How does a binder grip a surface where acidic side chains lie among greasy methionines and prolines? Charged and polar groups need partners to make up for the water they shed, while nonpolar ones need a close fit. That is the problem a nanobody (VHH) faces on this target, a bacterial ABM domain-containing protein.

Target sequence: MNKGTITEIVEFNIMPGISDEEFIEIVNSLEEGFHKKQKGFIDTELVKGKDRQWIMIQHWESRDSVKESSRLLMREEITNDFRDMIDPKSVRMLILDKIKTWNK

Starting nanobody: QVQLVESGGGLVQAGGSLRLSCVVSGSTFGIRVMGWYRQAPGKQRELVAAITSKGREMYVDSVKGRFTISKDNAKKTVYLQMNSLKPEDTADYFCNLRTSSQPFALVWGQGTQVTVSS

Structure prediction before any mutation:
């Protein structure tokens, strides 16, 4: 079913002084106002590491969908608040082909 | 096009103060966040403080309460007031900015050296 989908992993630190609750609200606005409207978007999982580290794990129908969404994310005003709260020097991105899933 | 020039660094005794300035030359249109990073010998460049276009000030824990970031839009200048300086604050300090159109393509100054002696 999901064979051939794309996994996007974005690791980053948030800027200092932002609470977990505040950042989650910023991500909620990004997901509702931007990602859910992107062609080929499937879902986002938001996870937290130590200190200011967060990771967004996103699934897409195609590499073209990721490419177009990434282009728009860099331009659309609705993404500004999210982008402001990310430490740009901390961003690492992987775009991966889904090969196989094992479910319980 | 857009250039950043830092000034105000120098040698200071522990417990002292310095005020760094960062002047923006060129257009300030679309600037979202301006900030200060520092790099000590043998270490990676690390965030110190940042200020958003709306005035939200952000500080790493190691400088909170001692450093203050501010901006003067008329002078196109961002300041870092550094009080209660410690030898651990010794580093090259770099101003940067990012814009709405290029949010992860930071524009950097050339840096200003701060040395805090014990």

All structures and binding effects here come from computation, not from experiment. Residues are numbered sequentially along each chain, not by an antibody scheme. Each step makes replacements in the parent, the best nanobody so far, whose binding loops are CDR1, CDR2 and CDR3.

## Step 1: position 32

Arg32 in CDR1 lies against target Asn80 and forms salt bridges with Asp81 and Asp84. What does p.Arg32Gly do?

Result: A large predicted loss. No reliable binding pose emerges. Glycine probably deprives the acidic patch of a countercharge, and may also loosen the loop.

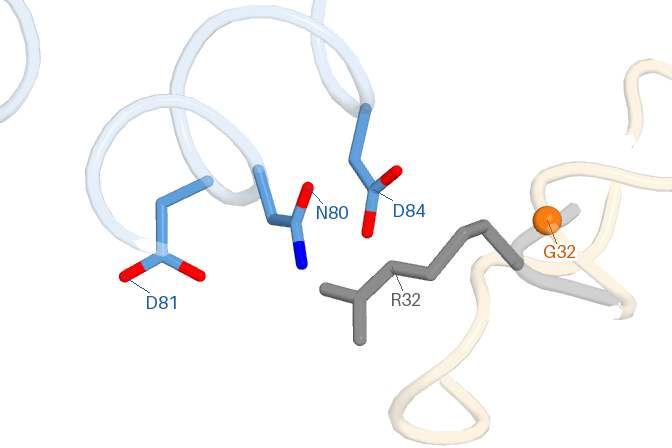
The p.Arg32Gly site, with the old side chain in gray, the new residue in orange and target Asn80, Asp81 and Asp84 in blue. These views use one predicted model apiece and draw its polar contacts as dashes; only those that persist from model to model count as bonds in the text.

## Step 2: position 101

Ser101 in CDR3 makes no lasting contact with the target. Does p.Ser101Gly matter?

Result: The replacement is predicted to be neutral, and the parent stays. Glycine finds no steady partner either, suggesting that this side chain contributes little.

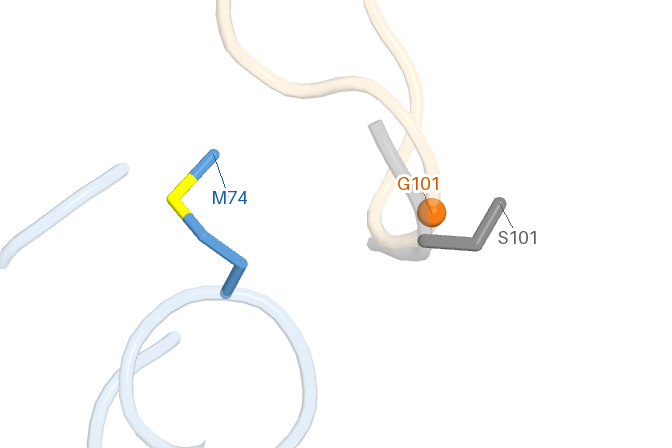
The p.Ser101Gly site, with target Met74.

## Step 3: positions 59 and 106

Tyr59 in CDR2 grazes target Pro16, and Leu106 in CDR3 rests on target Pro88 and Lys89. How do p.Tyr59Gln and p.Leu106Tyr fare together?

Result: A predicted gain, and both enter the parent. Gln59 only brushes target Pro16 and Gly17, while Tyr106 keeps leucine's partners. Binder Arg98 adds a hydrogen bond to the backbone of target Arg83, and binder Phe104 leaves target Val91. An aromatic ring may suit the proline surface, but this step cannot separate the replacements.

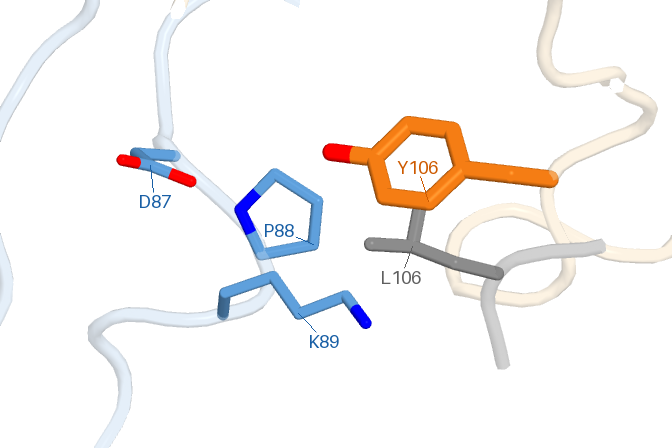
The p.Leu106Tyr site, with target Asp87, Pro88 and Lys89.

## Step 4: positions 32 and 98

Arg32 pairs with target Asp81 and Asp84. Arg98 in CDR3 hydrogen-bonds to the target backbone at Arg83, Asp84 and Ile86, and touches Pro88. What follows from p.Arg32Gln with p.Arg98Ser?

Result: The pair is predicted to be strongly deleterious. The nanobody shifts, with Gln32 hydrogen-bonding to target Arg83 and Asp84, and Ser98 retaining only Pro88. The new contacts apparently cannot make up for the lost salt bridges and backbone bonds.

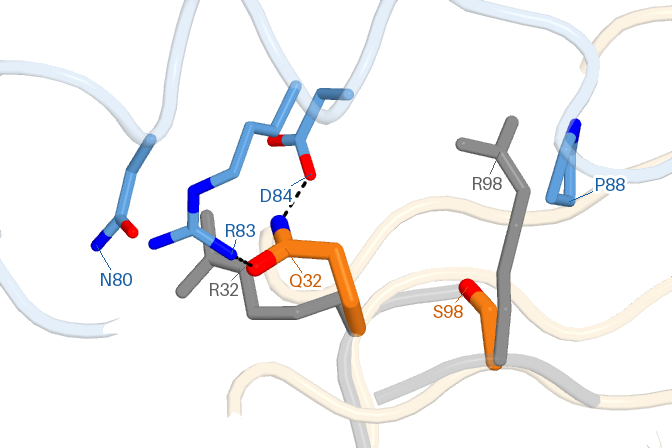
The p.Arg32Gln and p.Arg98Ser sites, with the parent overlaid on the new pose beside target Asn80, Arg83, Asp84 and Pro88.

## Step 5: position 106

Tyr106 sits against target Pro88 and Lys89. What if p.Tyr106Leu restores leucine while Gln59 stays?

Result: A predicted loss. Leucine touches the same residues, but binder Arg98 loses its bond to target Arg83, and binder Lys54 its salt bridge to target Asp81. Tyrosine thus has value of its own, perhaps through how it seats the nanobody.

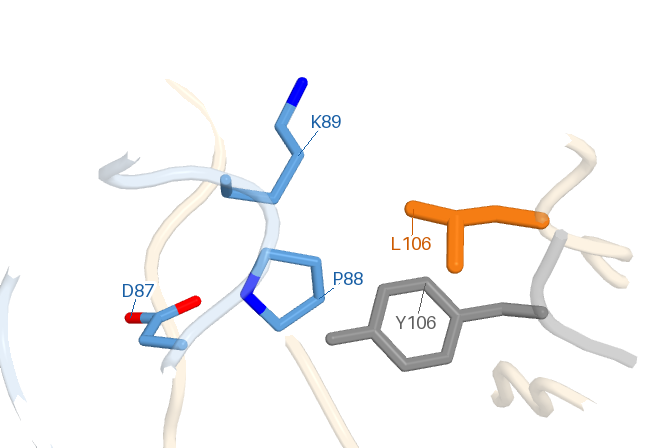
The p.Tyr106Leu site, with target Asp87, Pro88 and Lys89.

## Step 6: position 58

Met58 in CDR2 nestles against target Met15 and Ile18. How does p.Met58Trp compare?

Result: The predicted loss is large. Tryptophan keeps those partners and also reaches target Gly17, Asp84 and Met85, so contacts alone do not explain it. The rigid ring may fit poorly where flexible methionine can adapt.

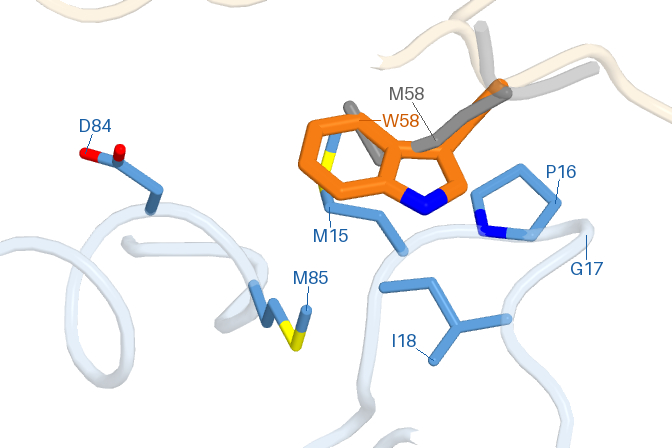
The p.Met58Trp site, with target Met15, Gly17, Ile18, Asp84 and Met85.

## Step 7: position 98

Arg98 bonds to the target backbone at Arg83, Asp84 and Ile86, and leans on Pro88. What is the effect of p.Arg98Thr?

Result: It is predicted to be deleterious. Threonine keeps only the Pro88 contact and is presumably too short to reach the backbone oxygens. Target Asp81 also loses its salt bridges to binder Arg32 and Lys54.

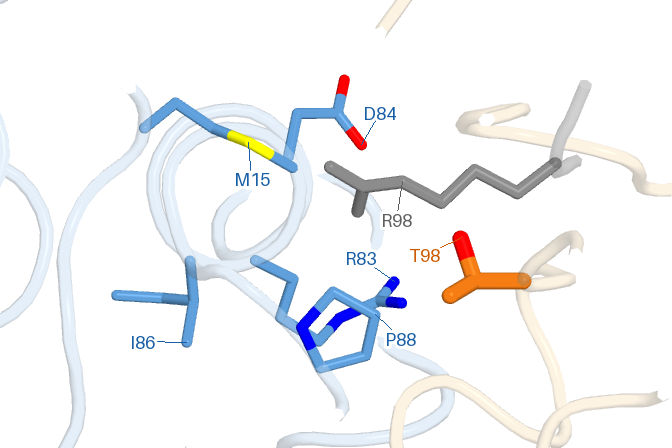
The p.Arg98Thr site, with target Arg83, Asp84, Ile86 and Pro88.

## Step 8: positions 59 and 106

Gln59 skims target Pro16 and Gly17, while Tyr106 covers target Pro88 and Lys89. What comes of p.Gln59Tyr with p.Tyr106Pro?

Result: Together they bring a predicted loss. Tyr59 only grazes target Pro16, and Pro106 hardly reaches target Pro88. Reduced packing at position 106 is a plausible cause, though neither replacement is tested alone.

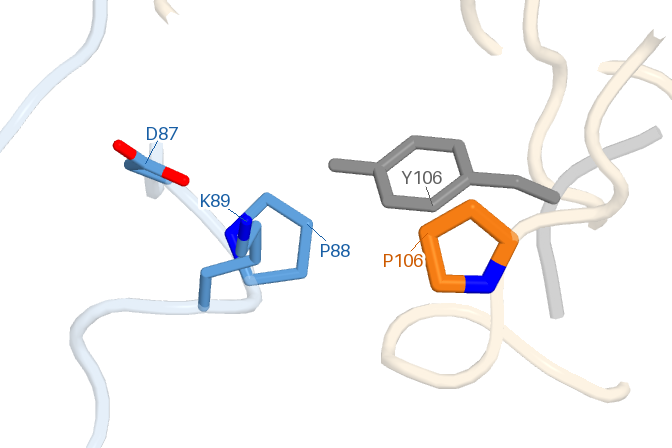
The p.Tyr106Pro site, with target Asp87, Pro88 and Lys89.

## Step 9: position 103

In the parent, Pro103 of CDR3 touches target Met74. What happens with p.Pro103Phe?

Result: The replacement is predicted to be beneficial and joins the parent. Phenylalanine keeps target Met74 and extends to Arg83, Ile86 and Pro88, while binder Phe104 regains target Val91. The ring probably covers a largely nonpolar patch that proline cannot span.

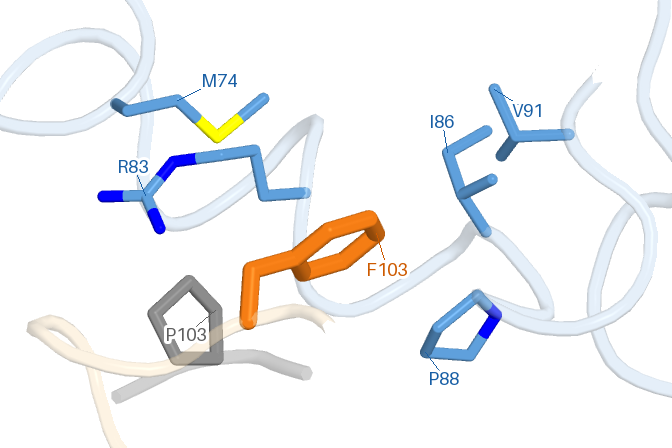
The p.Pro103Phe site, with target Met74, Arg83, Ile86, Pro88 and Val91.

## Step 10: position 33

Val33 in CDR1 rests against target Asp84. What does p.Val33Tyr bring?

Result: A large predicted loss, with no dependable pose to inspect. One possibility is that tyrosine is too bulky for the space beside the target helix.

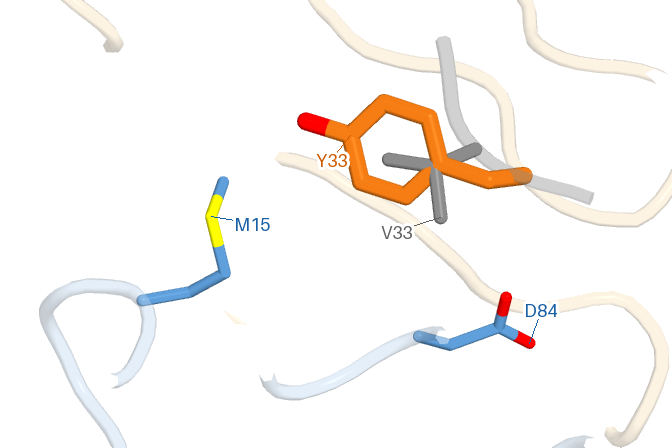
The p.Val33Tyr site, with target Met15 and Asp84.

## Step 11: position 103

Phe103 spans target Met74, Arg83, Ile86 and Pro88. How does p.Phe103Leu fare?

Result: Leucine is predicted to be strongly deleterious. It makes only glancing contact with target Met74, and several CDR2 contacts change too. Hydrophobicity alone seems insufficient without the reach and flat face of the ring.

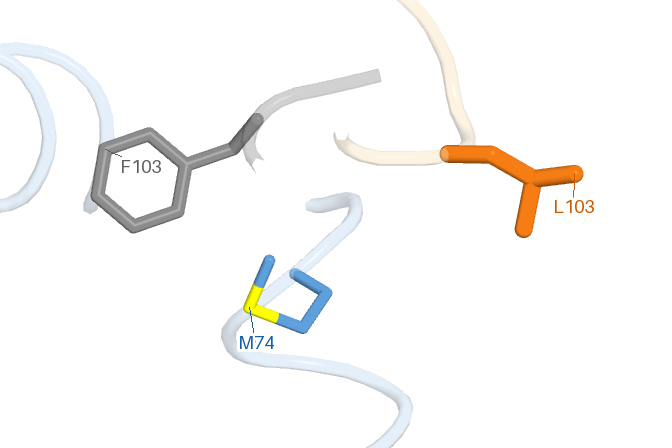
The p.Phe103Leu site, with the parent overlaid on the new pose beside target Met74.

## Step 12: position 52

Thr52 in CDR2 lies against target Asp84. What changes with p.Thr52Ile?

Result: There is a large predicted loss. Isoleucine contacts target Met15 and Met85 instead, and binder Arg98 loses its bond to target Arg83. A small polar residue is probably a better neighbour for the aspartate than a larger, greasy one.

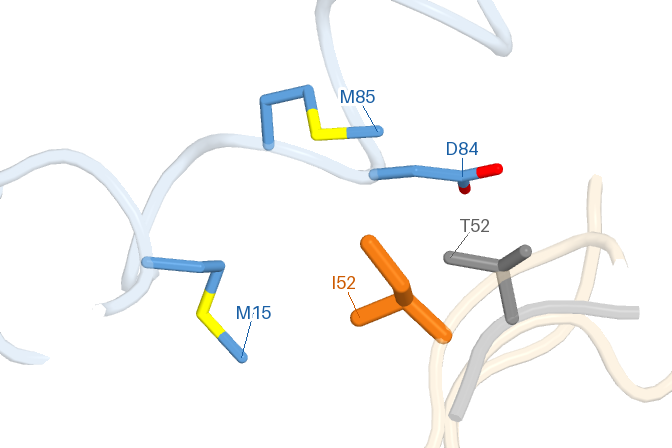
The p.Thr52Ile site, with target Met15, Asp84 and Met85.

## Step 13: positions 29 and 53

Neither Phe29 in CDR1 nor Ser53 in CDR2 touches the target consistently. What do p.Phe29Ser and p.Ser53Ala do together?

Result: They give a predicted gain, and both pass into the parent. The new residues also lack steady target contacts, so the interface offers no explanation. An effect on loop shape is conceivable, and either or both could be responsible.

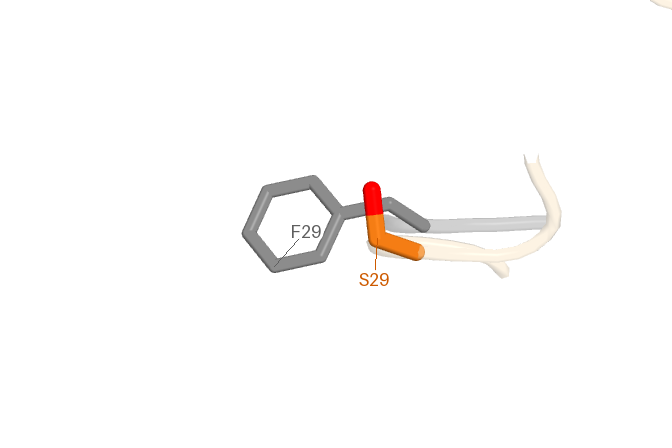
The p.Phe29Ser site, with no target residue near enough to be drawn.

## Step 14: positions 56 and 104

Arg56 in CDR2 forms a salt bridge with target Glu22 and bonds to the backbone of Gly17. Phe104 in CDR3 contacts target Met74, Pro88 and Val91. What about p.Arg56Phe with p.Phe104Ile?

Result: The combination is predicted to be strongly deleterious. Phe56 lies against target Ile18, Glu22 and Met85 without the polar bonds, and Ile104 keeps only Pro88. Binder Phe103 also slips off target Met74 and Arg83. Lost charge pairing and reduced packing may both contribute.

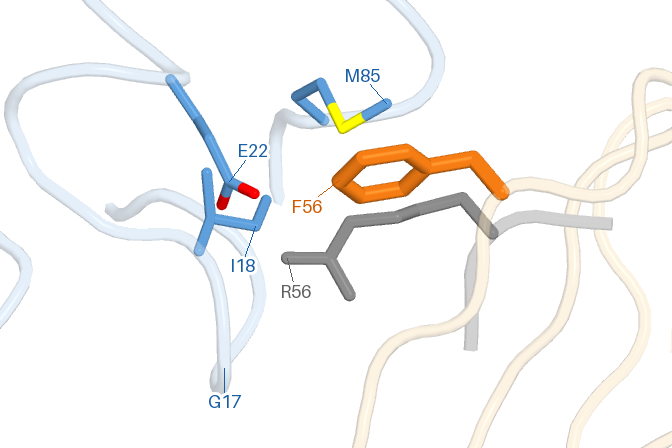
The p.Arg56Phe site, with target Gly17, Ile18, Glu22 and Met85.

## Step 15: positions 33 and 100

Val33 touches target Asp84, and the backbone of Ser100 in CDR3 hydrogen-bonds to target Arg83. Where do p.Val33His and p.Ser100Val lead?

Result: To a large predicted loss, with no convincing bound arrangement. Histidine may crowd position 33, as suspected for tyrosine, but valine could also disturb CDR3.

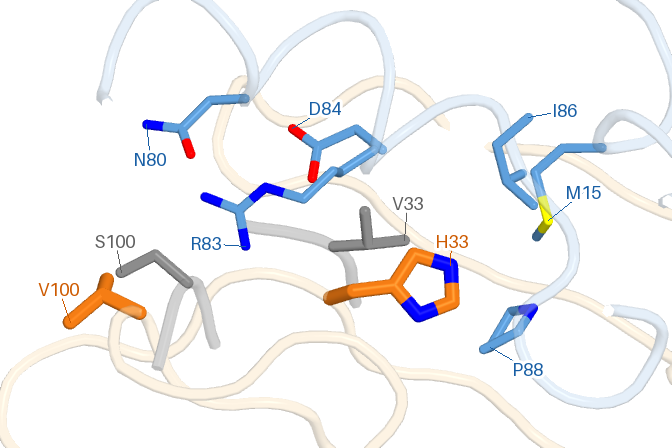
The p.Val33His and p.Ser100Val sites, with target Met15, Asn80, Arg83, Asp84, Ile86 and Pro88.

## Step 16: position 98

Arg98 engages the target backbone at Arg83, Asp84 and Ile86, and touches Pro88. What does p.Arg98Lys, which keeps the positive charge, do?

Result: It causes a large predicted loss. Lysine merely brushes target Arg83, and binder Phe103 loses contact with target Pro88. Like serine and threonine, lysine makes none of the backbone bonds, suggesting that arginine's broad, hydrogen-bonding guanidinium group matters beyond its charge.

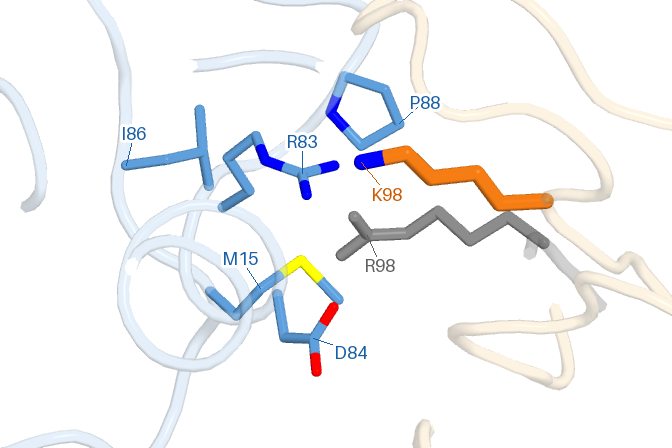
The p.Arg98Lys site, with target Arg83, Asp84, Ile86 and Pro88.

## What does this target want?

The best design is the parent from step 13, carrying p.Phe29Ser, p.Ser53Ala, p.Tyr59Gln, p.Pro103Phe and p.Leu106Tyr. It shows a large predicted gain over the start, and its interface is modelled with confidence.

Final nanobody: QVQLVESGGGLVQAGGSLRLSCVVSGSTSGIRVMGWYRQAPGKQRELVAAITAKGREMQVDSVKGRFTISKDNAKKTVYLQMNSLKPEDTADYFCNLRTSSQFFAYVWGQGTQVTVSS

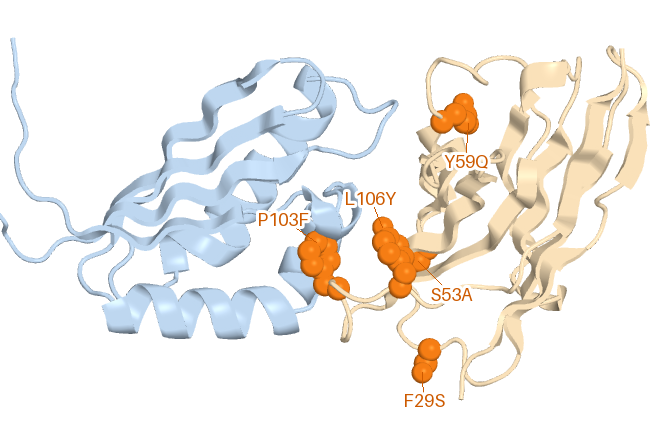
The whole final complex, with the target in pale blue, the nanobody in pale orange and side chains that differ from the start as orange spheres.

The predictions favor positive side chains opposite the target's acids: binder Arg32 at Asp81 and Asp84, supported by Lys54, and binder Arg56 at Glu22, although the latter two are never tested alone. At binder position 98 they favor arginine specifically, bonding to the target backbone at Arg83, Asp84 and Ile86.

Over target Met74, Pro88 and Val91, they favor aromatic rings from CDR3. Single replacements support Phe103 and Tyr106 over leucine, while the case for Phe104 rests on its contacts and a paired change. Flexible binder Met58 suits target Met15 and Ile18, and compact binder Val33 and Thr52 suit target Asp84.

The predictions argue against adding bulk at binder positions 33, 52 and 58, shrinking the CDR3 rings, or giving up the interface arginines, even for lysine at position 98.